Scientist: The starting design is a 91-residue minibinder against a spore coat protein.

Target: MAKKKYAPHEVLEVHEVLTVKTASAAKSSMMQGLVADKELRKLLEEDVKASQKAIDELKGILEEADKEAI

Starting binder: SSIRLTIKLFEAAVEQVIEFFRRLAKYFEKTNDKEDKIIIKLLAQEDQEEVTSIYRFLLRRSGFSPEEEEIMDKALEKFKEAVKELKKALA

The two are predicted to dock like this:
């Protein structure tokens, strides 16, 4: 019998963090488009990419939790 | 006892924002573009709201160990320091 990796409250908590980060990343992505200076825009782009990677990792946790569902 | 996933996620989110704010503060040591500073002030408000939202969500949970509370408090302290540094650079 395989152990569940994530408790139900952990799945809910991951979902809440994902919701917050997704909204924040979308707003940051819009703001990077307003910046004309190339060096500053690059800093913003790198941060948006880091947020997207974190979002993908959170989605992966939720997908793993779904596979564990009875 | 182990540290819960949600504490680790909060700490990681805060550390990402701290690093970003540090890089922004360093960028503005050499530049003083008023329009760019306005844009970055708005973006920093969004990142502060992100950290605050996750922290408030965690506070609605109970049963955190003293070690977990210490991690949360330390992360917030470092975050507040990074906010001060960025605000000074944007002044």
């Amino acid at each position: 019998m395989a152990k569940k990796k994530y408790a139900p409250h952990e799945v809910l908590e991951v979902h809440e963090v994902l919701t917050v980060k997704t909204a924040s990343a979308a707003k940051s992505s819009m703001m990077q488009g307003l910046v004309a200076d190339k060096e500053l825009r690059k800093l913003l782009e790198e941060d948006v990419k880091a947020s997207q990677k974190a979002i993908d990792e959170l989605k992966g946790i939720l997908e793993e939790a779904d596979k564990e569902a009875i | 006892s182990s540290i819960r996933l949600t504490i680790k996620l909060f700490e990681a989110a805060v550390e990402q924002v701290i690093e970003f704010f540090r890089r922004l503060a360093k960028y503005f040591e050499k530049t003083n573009d008023k329009e760019d500073k306005i844009i970055i002030k708005l973006l920093a408000q969004e990142d502060q709201e992100e950290v605050t939202s996750i922290y408030r969500f965690l506070l609605r949970r109970s049963g955190f160990s003293p070690e977990e509370e210490e991690i949360m408090d330390k992360a917030l302290e470092k975050f507040k320091e990074a906010v001060k540094e960025l605000k000074k650079a944007l002044a």

How does it sit?

Colleague: All structures and binding outcomes here are computed, not measured. The binder lays two helices against a mostly helical surface. On helix 1, Leu5 and Leu9 meet target Val14, Gln16 hydrogen-bonds to target Ser51, and Phe20, Tyr27 and Phe28 cover target Leu40, Leu43 and Leu44. Helix 2 runs back across target Met31, Val20 and Val17, with Glu46 and Glu50 forming salt bridges to target Lys27 and Lys21, respectively.

Scientist: Taking that as the working design, what does S2L/R23K do?

Colleague: Predicted affinity decreases sharply. Binder position 2, in a loop, has no steady target contact before or after. On helix 1, Lys23 still touches target Leu43 but lacks arginine's salt bridge to target Glu46. Neither mutation can be blamed alone.

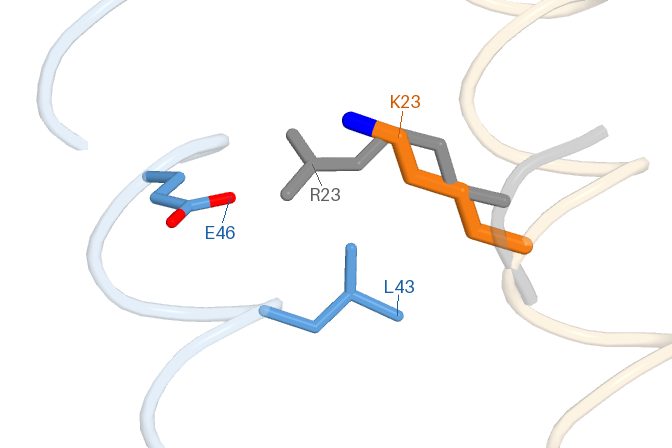
R23K beside target Leu43 and Glu46, with the old side chain gray, the new one orange and target residues blue. Only one of the repeated predictions is pictured each time, with dashes for its possible hydrogen bonds; the text counts only contacts that most of the models share.

Scientist: What about Q16M/E46D?

Colleague: There is a large decrease in predicted affinity. Met16 stays against target Ala50 but loses the hydrogen bond to target Ser51. Asp46 keeps the salt bridge to target Lys27 and adds a hydrogen bond to target Ser24. Removing glutamine's polar amide may be part of the cost.

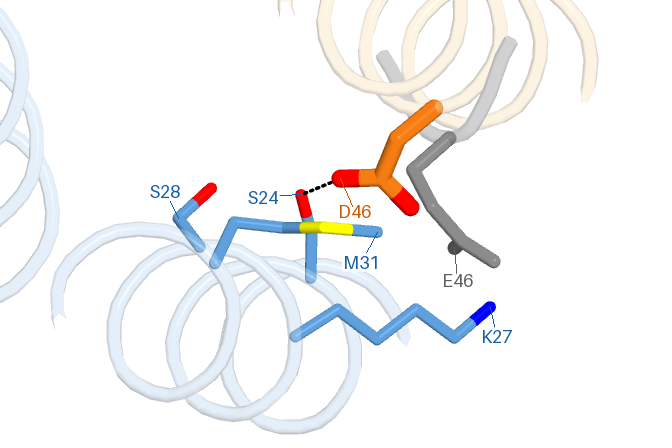
E46D with target Ser24, Lys27, Ser28 and Met31.

Scientist: And S2L/L42M?

Colleague: Predicted affinity decreases steeply. Leu2 finds no steady partner, and Met42 on helix 2 rests on target Met31 as leucine does. Some packing changes elsewhere, but the contacts don't explain so large a drop.

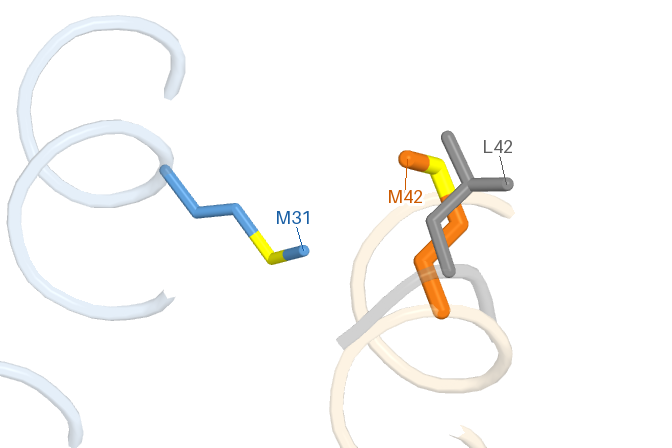
L42M beside target Met31.

Scientist: How does Q16V/F20N fare?

Colleague: Predicted affinity decreases greatly, and the binder cannot be placed reliably. Valine cannot make Gln16's hydrogen bond to target Ser51, and asparagine lacks the ring that Phe20 lays against target Leu44 and Asp47. Together they probably strip the middle of helix 1 of its hold.

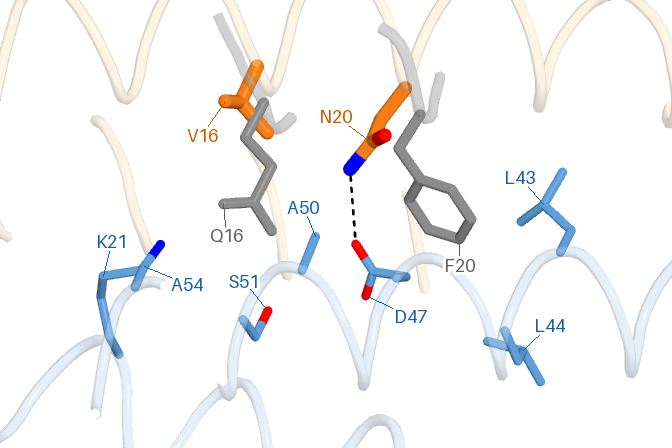
Q16V/F20N with target Leu44, Asp47, Ala50 and Ser51.

Scientist: What happens with A13I/R23K?

Colleague: Predicted affinity is essentially unchanged. On helix 1, Ile13 leans on target Lys21, which alanine only grazes, while Lys23 again lacks the bridge to target Glu46. The effects may cancel, or both may be small. The starting binder remains the working design.

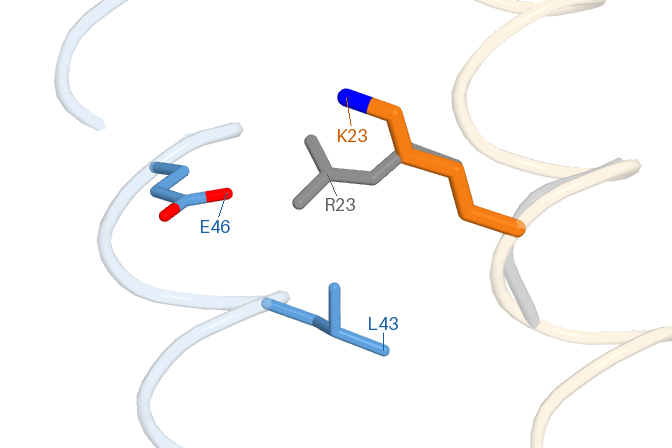
R23K near target Leu43 and Glu46.

Scientist: And D36N/S62P?

Colleague: Predicted affinity decreases. Asn36 on helix 2 still touches target Leu40, and loop position 62 has no steady contact either way. Binder Leu43 and Ser53 lose their packing against target Leu44 and Val20. Proline might strain the loop, though its effect isn't isolated.

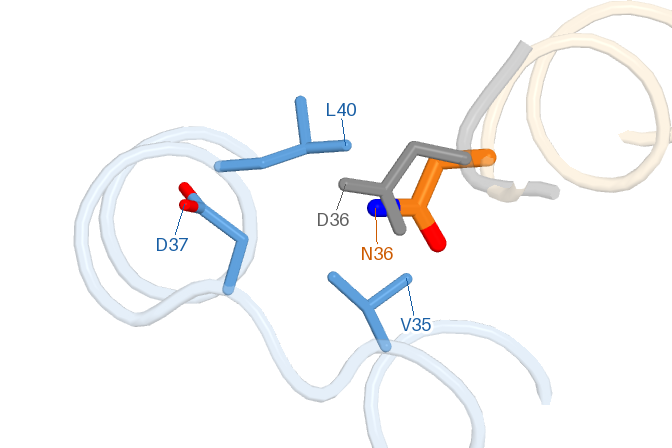
D36N with target Val35, Asp37 and Leu40.

Scientist: What does L5Y/F57N give?

Colleague: A large decrease in predicted affinity. Tyr5 meets target Ile61 in place of leucine's partners, target Tyr6, Glu10 and Val14. On helix 2, Asn57 keeps contact with target Glu16 but loses target Glu13. Bulkier tyrosine may fit poorly, while asparagine offers less packing surface than phenylalanine.

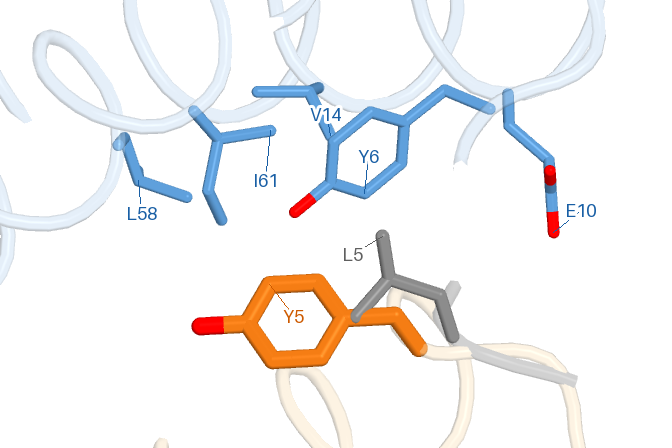
L5Y among target Tyr6, Glu10, Val14 and Ile61.

Scientist: How about R23K/E46N?

Colleague: Predicted affinity increases, and this becomes the working design. Asn46 gives up the salt bridge to target Lys27 but stays against it, hydrogen-bonding to target Ser28 and to the side chain and backbone of target Ser24. Lys23 keeps only its packing on target Leu43. An amide both donates and accepts hydrogen bonds, which plausibly suits those serines, although E46N is never seen alone.

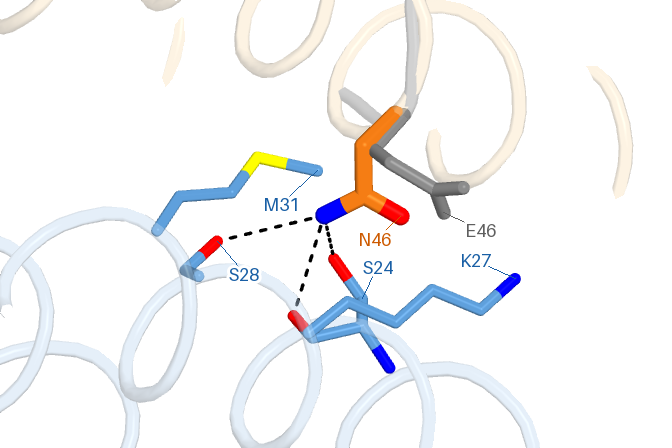
E46N with target Ser24, Lys27 and Ser28.

Scientist: From there, what does S2L/E67D do?

Colleague: Predicted affinity decreases sharply. Unlike serine, Leu2 lies against target Tyr6 and Glu10, and its backbone hydrogen-bonds to the latter. Position 67 on helix 3 has no steady contact either way. Gln16 slips off target Ala50, but the contacts offer no clear explanation.

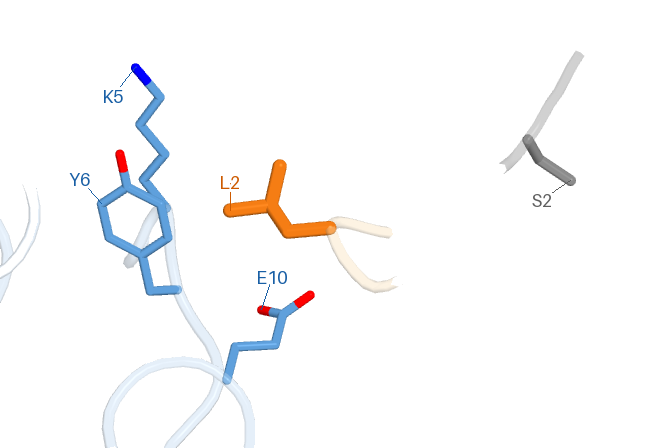
S2L near target Lys5, Tyr6 and Glu10, with the old binder laid onto the new pose.

Scientist: And Y27Q/N46R?

Colleague: Predicted affinity decreases. Gln27 loses tyrosine's hydrogen bond to target Asp37 and its packing on target Leu43. Arg46 still bonds to the target serines and adds a salt bridge to target Asp47, while Gln16 trades hydrogen bonds to target Asp47 and Ser51 for target Lys21. The missing ring or the redirected glutamine could outweigh the new bridge.

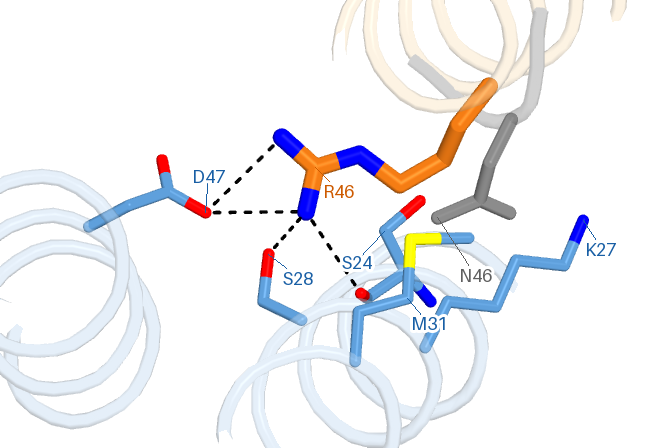
N46R with target Ser24, Lys27, Ser28 and Asp47.

Scientist: What comes of Y27F/D36N?

Colleague: An increase in predicted affinity, so both mutations join the working design. Phe27 lacks the hydroxyl that bonds to target Asp37, but its ring lies against target Asp37, Glu39, Leu40 and Leu43. Asn36 now hydrogen-bonds to that aspartate, and removes a negative charge near it. Since predicted affinity decreases with D36N/S62P, any benefit may depend on the accompanying mutation.

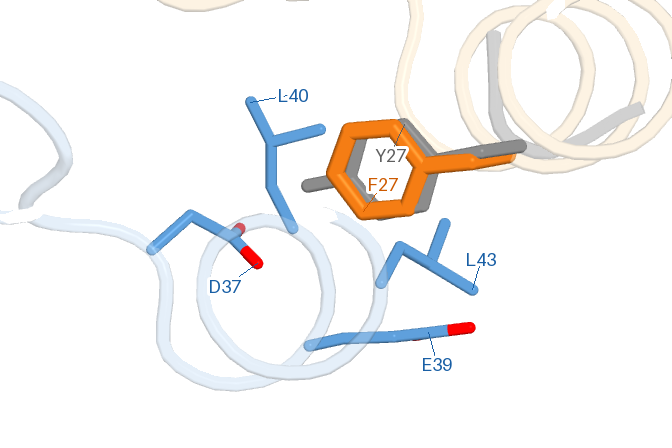
Y27F with target Asp37, Glu39, Leu40 and Leu43.

Scientist: What about S2L/T6L on that design?

Colleague: Predicted affinity decreases greatly. Leu2 gains contact with target Tyr6, Glu10 and Val14, but Leu6 on helix 1 loses threonine's hydrogen bond to target Glu13. The binder shifts, separating Leu5, Leu9 and Phe27 from target Val14, Val17 and Leu43, respectively. The new packing seems to come at the expense of the old.

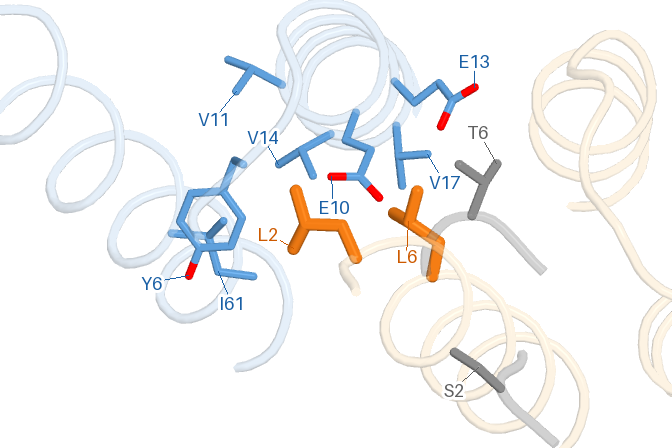
S2L/T6L with target Tyr6, Glu10, Glu13 and Val14.

Scientist: And T6L/L9V?

Colleague: Here predicted affinity decreases. Leu6 reaches target Val14 and Val17 but cannot hydrogen-bond to target Glu13. The shorter Val9 keeps target Leu58 and loses target Val17. Extra hydrophobic contact at position 6 apparently fails to compensate.

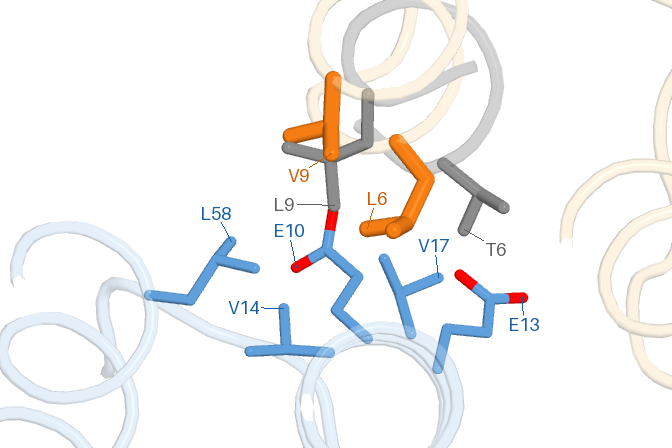
T6L/L9V with target Glu13, Val14, Val17 and Leu58.

Scientist: How does L9F/E50S compare?

Colleague: Its predicted affinity decreases. Phe9 keeps target Leu58 and exchanges target Val17 for target Glu57 and Ile61. Ser50 hardly reaches the target, losing glutamate's salt bridge to target Lys21 and hydrogen bond to target Ser24. Length and negative charge may both matter there.

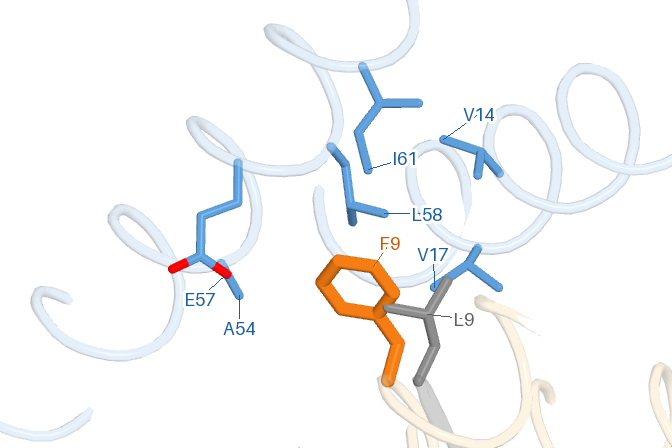
L9F among target Val17, Glu57, Leu58 and Ile61.

Scientist: What does L9M/L42F do?

Colleague: Predicted affinity holds about level, and the working design stays. Met9 keeps target Leu58 and swaps target Val17 for target Val14, while Phe42 retains target Met31. Arg61 loses its salt bridges as Arg4 gains one to target Glu13. The mutated sites seem to tolerate these hydrophobic replacements, at least together.

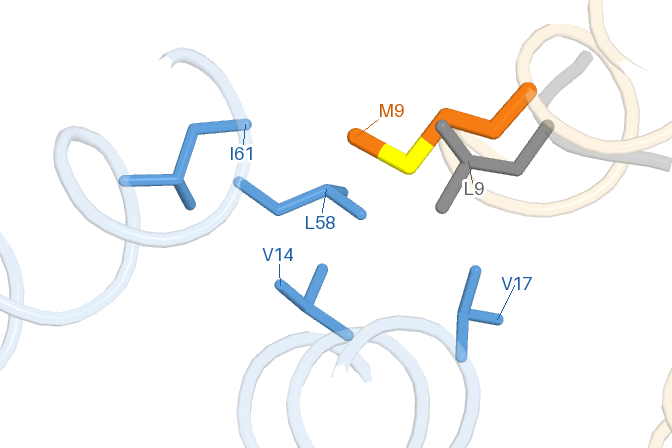
L9M with target Val14, Val17 and Leu58.

Scientist: And L5Q/Q16D?

Colleague: Predicted affinity decreases steeply. Gln5 trades packing on target Val14 for a hydrogen bond to target Tyr6. Asp16 loses the hydrogen bonds to target Asp47 and Ser51, and that target aspartate may repel it. Binder Leu9 and Phe20 also lose packing.

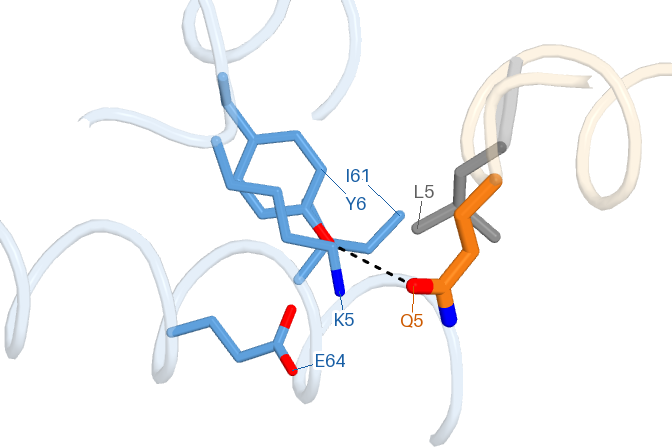
L5Q near target Tyr6 and Ile61, with the old binder laid onto the new pose.

Scientist: What happens with N36H/N46T?

Colleague: Predicted affinity decreases. His36 touches target Asp37 without hydrogen-bonding and leaves target Leu40. Thr46 rests on target Ser24, with no hydrogen bond to it or to target Ser28. Polarity alone seems insufficient, and asparagine's geometry probably matters.

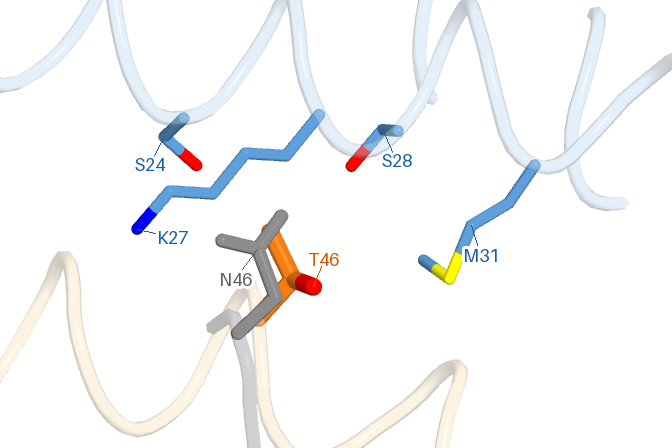
N46T with target Ser24, Lys27 and Ser28.

Scientist: How about F20L/R61S?

Colleague: That brings a decrease in predicted affinity. Leu20 keeps target Asp47 but loses target Leu43 and Leu44. In the loop, Ser61 hydrogen-bonds to target Glu13, replacing arginine's salt bridges to target Glu13 and Glu16. Reduced hydrophobic coverage and lost charge pairing could each contribute.

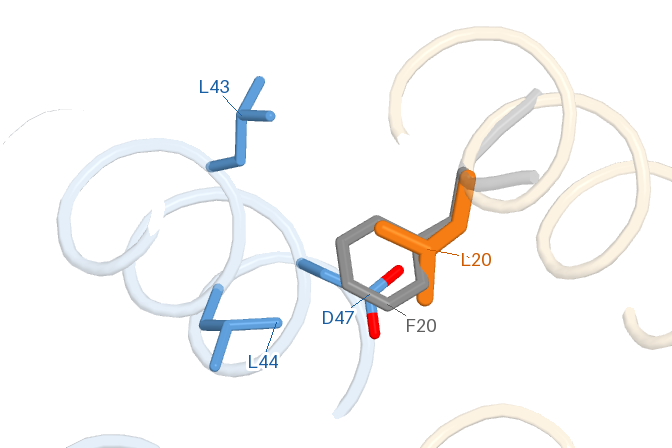
F20L with target Leu43, Leu44 and Asp47.

Scientist: And E50R/F57N?

Colleague: Predicted affinity decreases sharply. Arg50 lies against target Val20 and Ala23 but loses the bonds to target Lys21 and Ser24, and its positive charge probably suits that lysine poorly. Asn57 only brushes target Glu16, where phenylalanine packs.

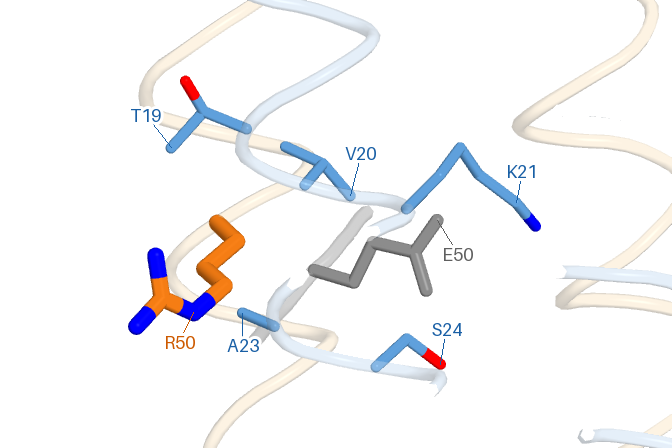
E50R with target Val20, Lys21, Ala23 and Ser24.

Scientist: Which design is best overall?

Colleague: The one carrying R23K/Y27F/D36N/E46N. Its predicted affinity increases over the start, and its interface is modelled with confidence.

Final binder: SSIRLTIKLFEAAVEQVIEFFRKLAKFFEKTNDKENKIIIKLLAQNDQEEVTSIYRFLLRRSGFSPEEEEIMDKALEKFKEAVKELKKALA

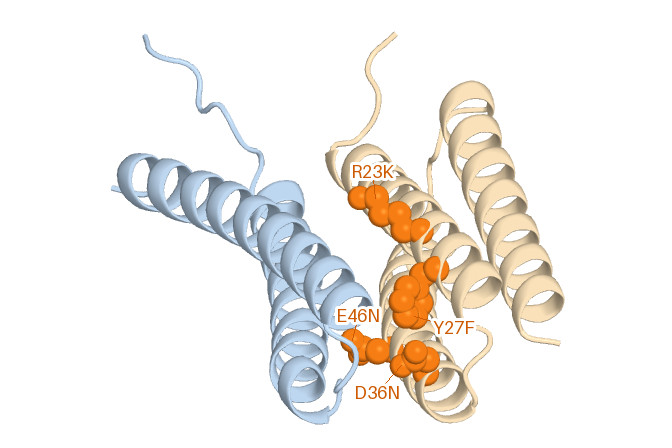
The final complex, with the target pale blue, the binder pale orange and the side chains of R23K/Y27F/D36N/E46N as orange spheres.

Scientist: So what does this target want from a binder?

Colleague: The mutations come in pairs, so individual preferences are inferences. The predictions favor aromatic rings at binder positions 20 and 27 over the target's leucine patch, and hydrophobic side chains at 5, 9 and 42, with some latitude at the last two. They favor neutral amides at the polar sites: Gln16 for target Asp47 and Ser51, Asn36 for target Asp37, and Asn46 for target Ser24 and Ser28. They also favor keeping Glu50 opposite target Lys21, and Thr6, Phe57 and Arg61 around target Glu13 and Glu16.

They disfavor designs that shrink the binder's interface rings, replace those amides, or remove or reverse the charge at position 50. Leucine at binder position 2 is also best avoided: every design carrying it shows a large decrease in predicted affinity, even when it adds contacts.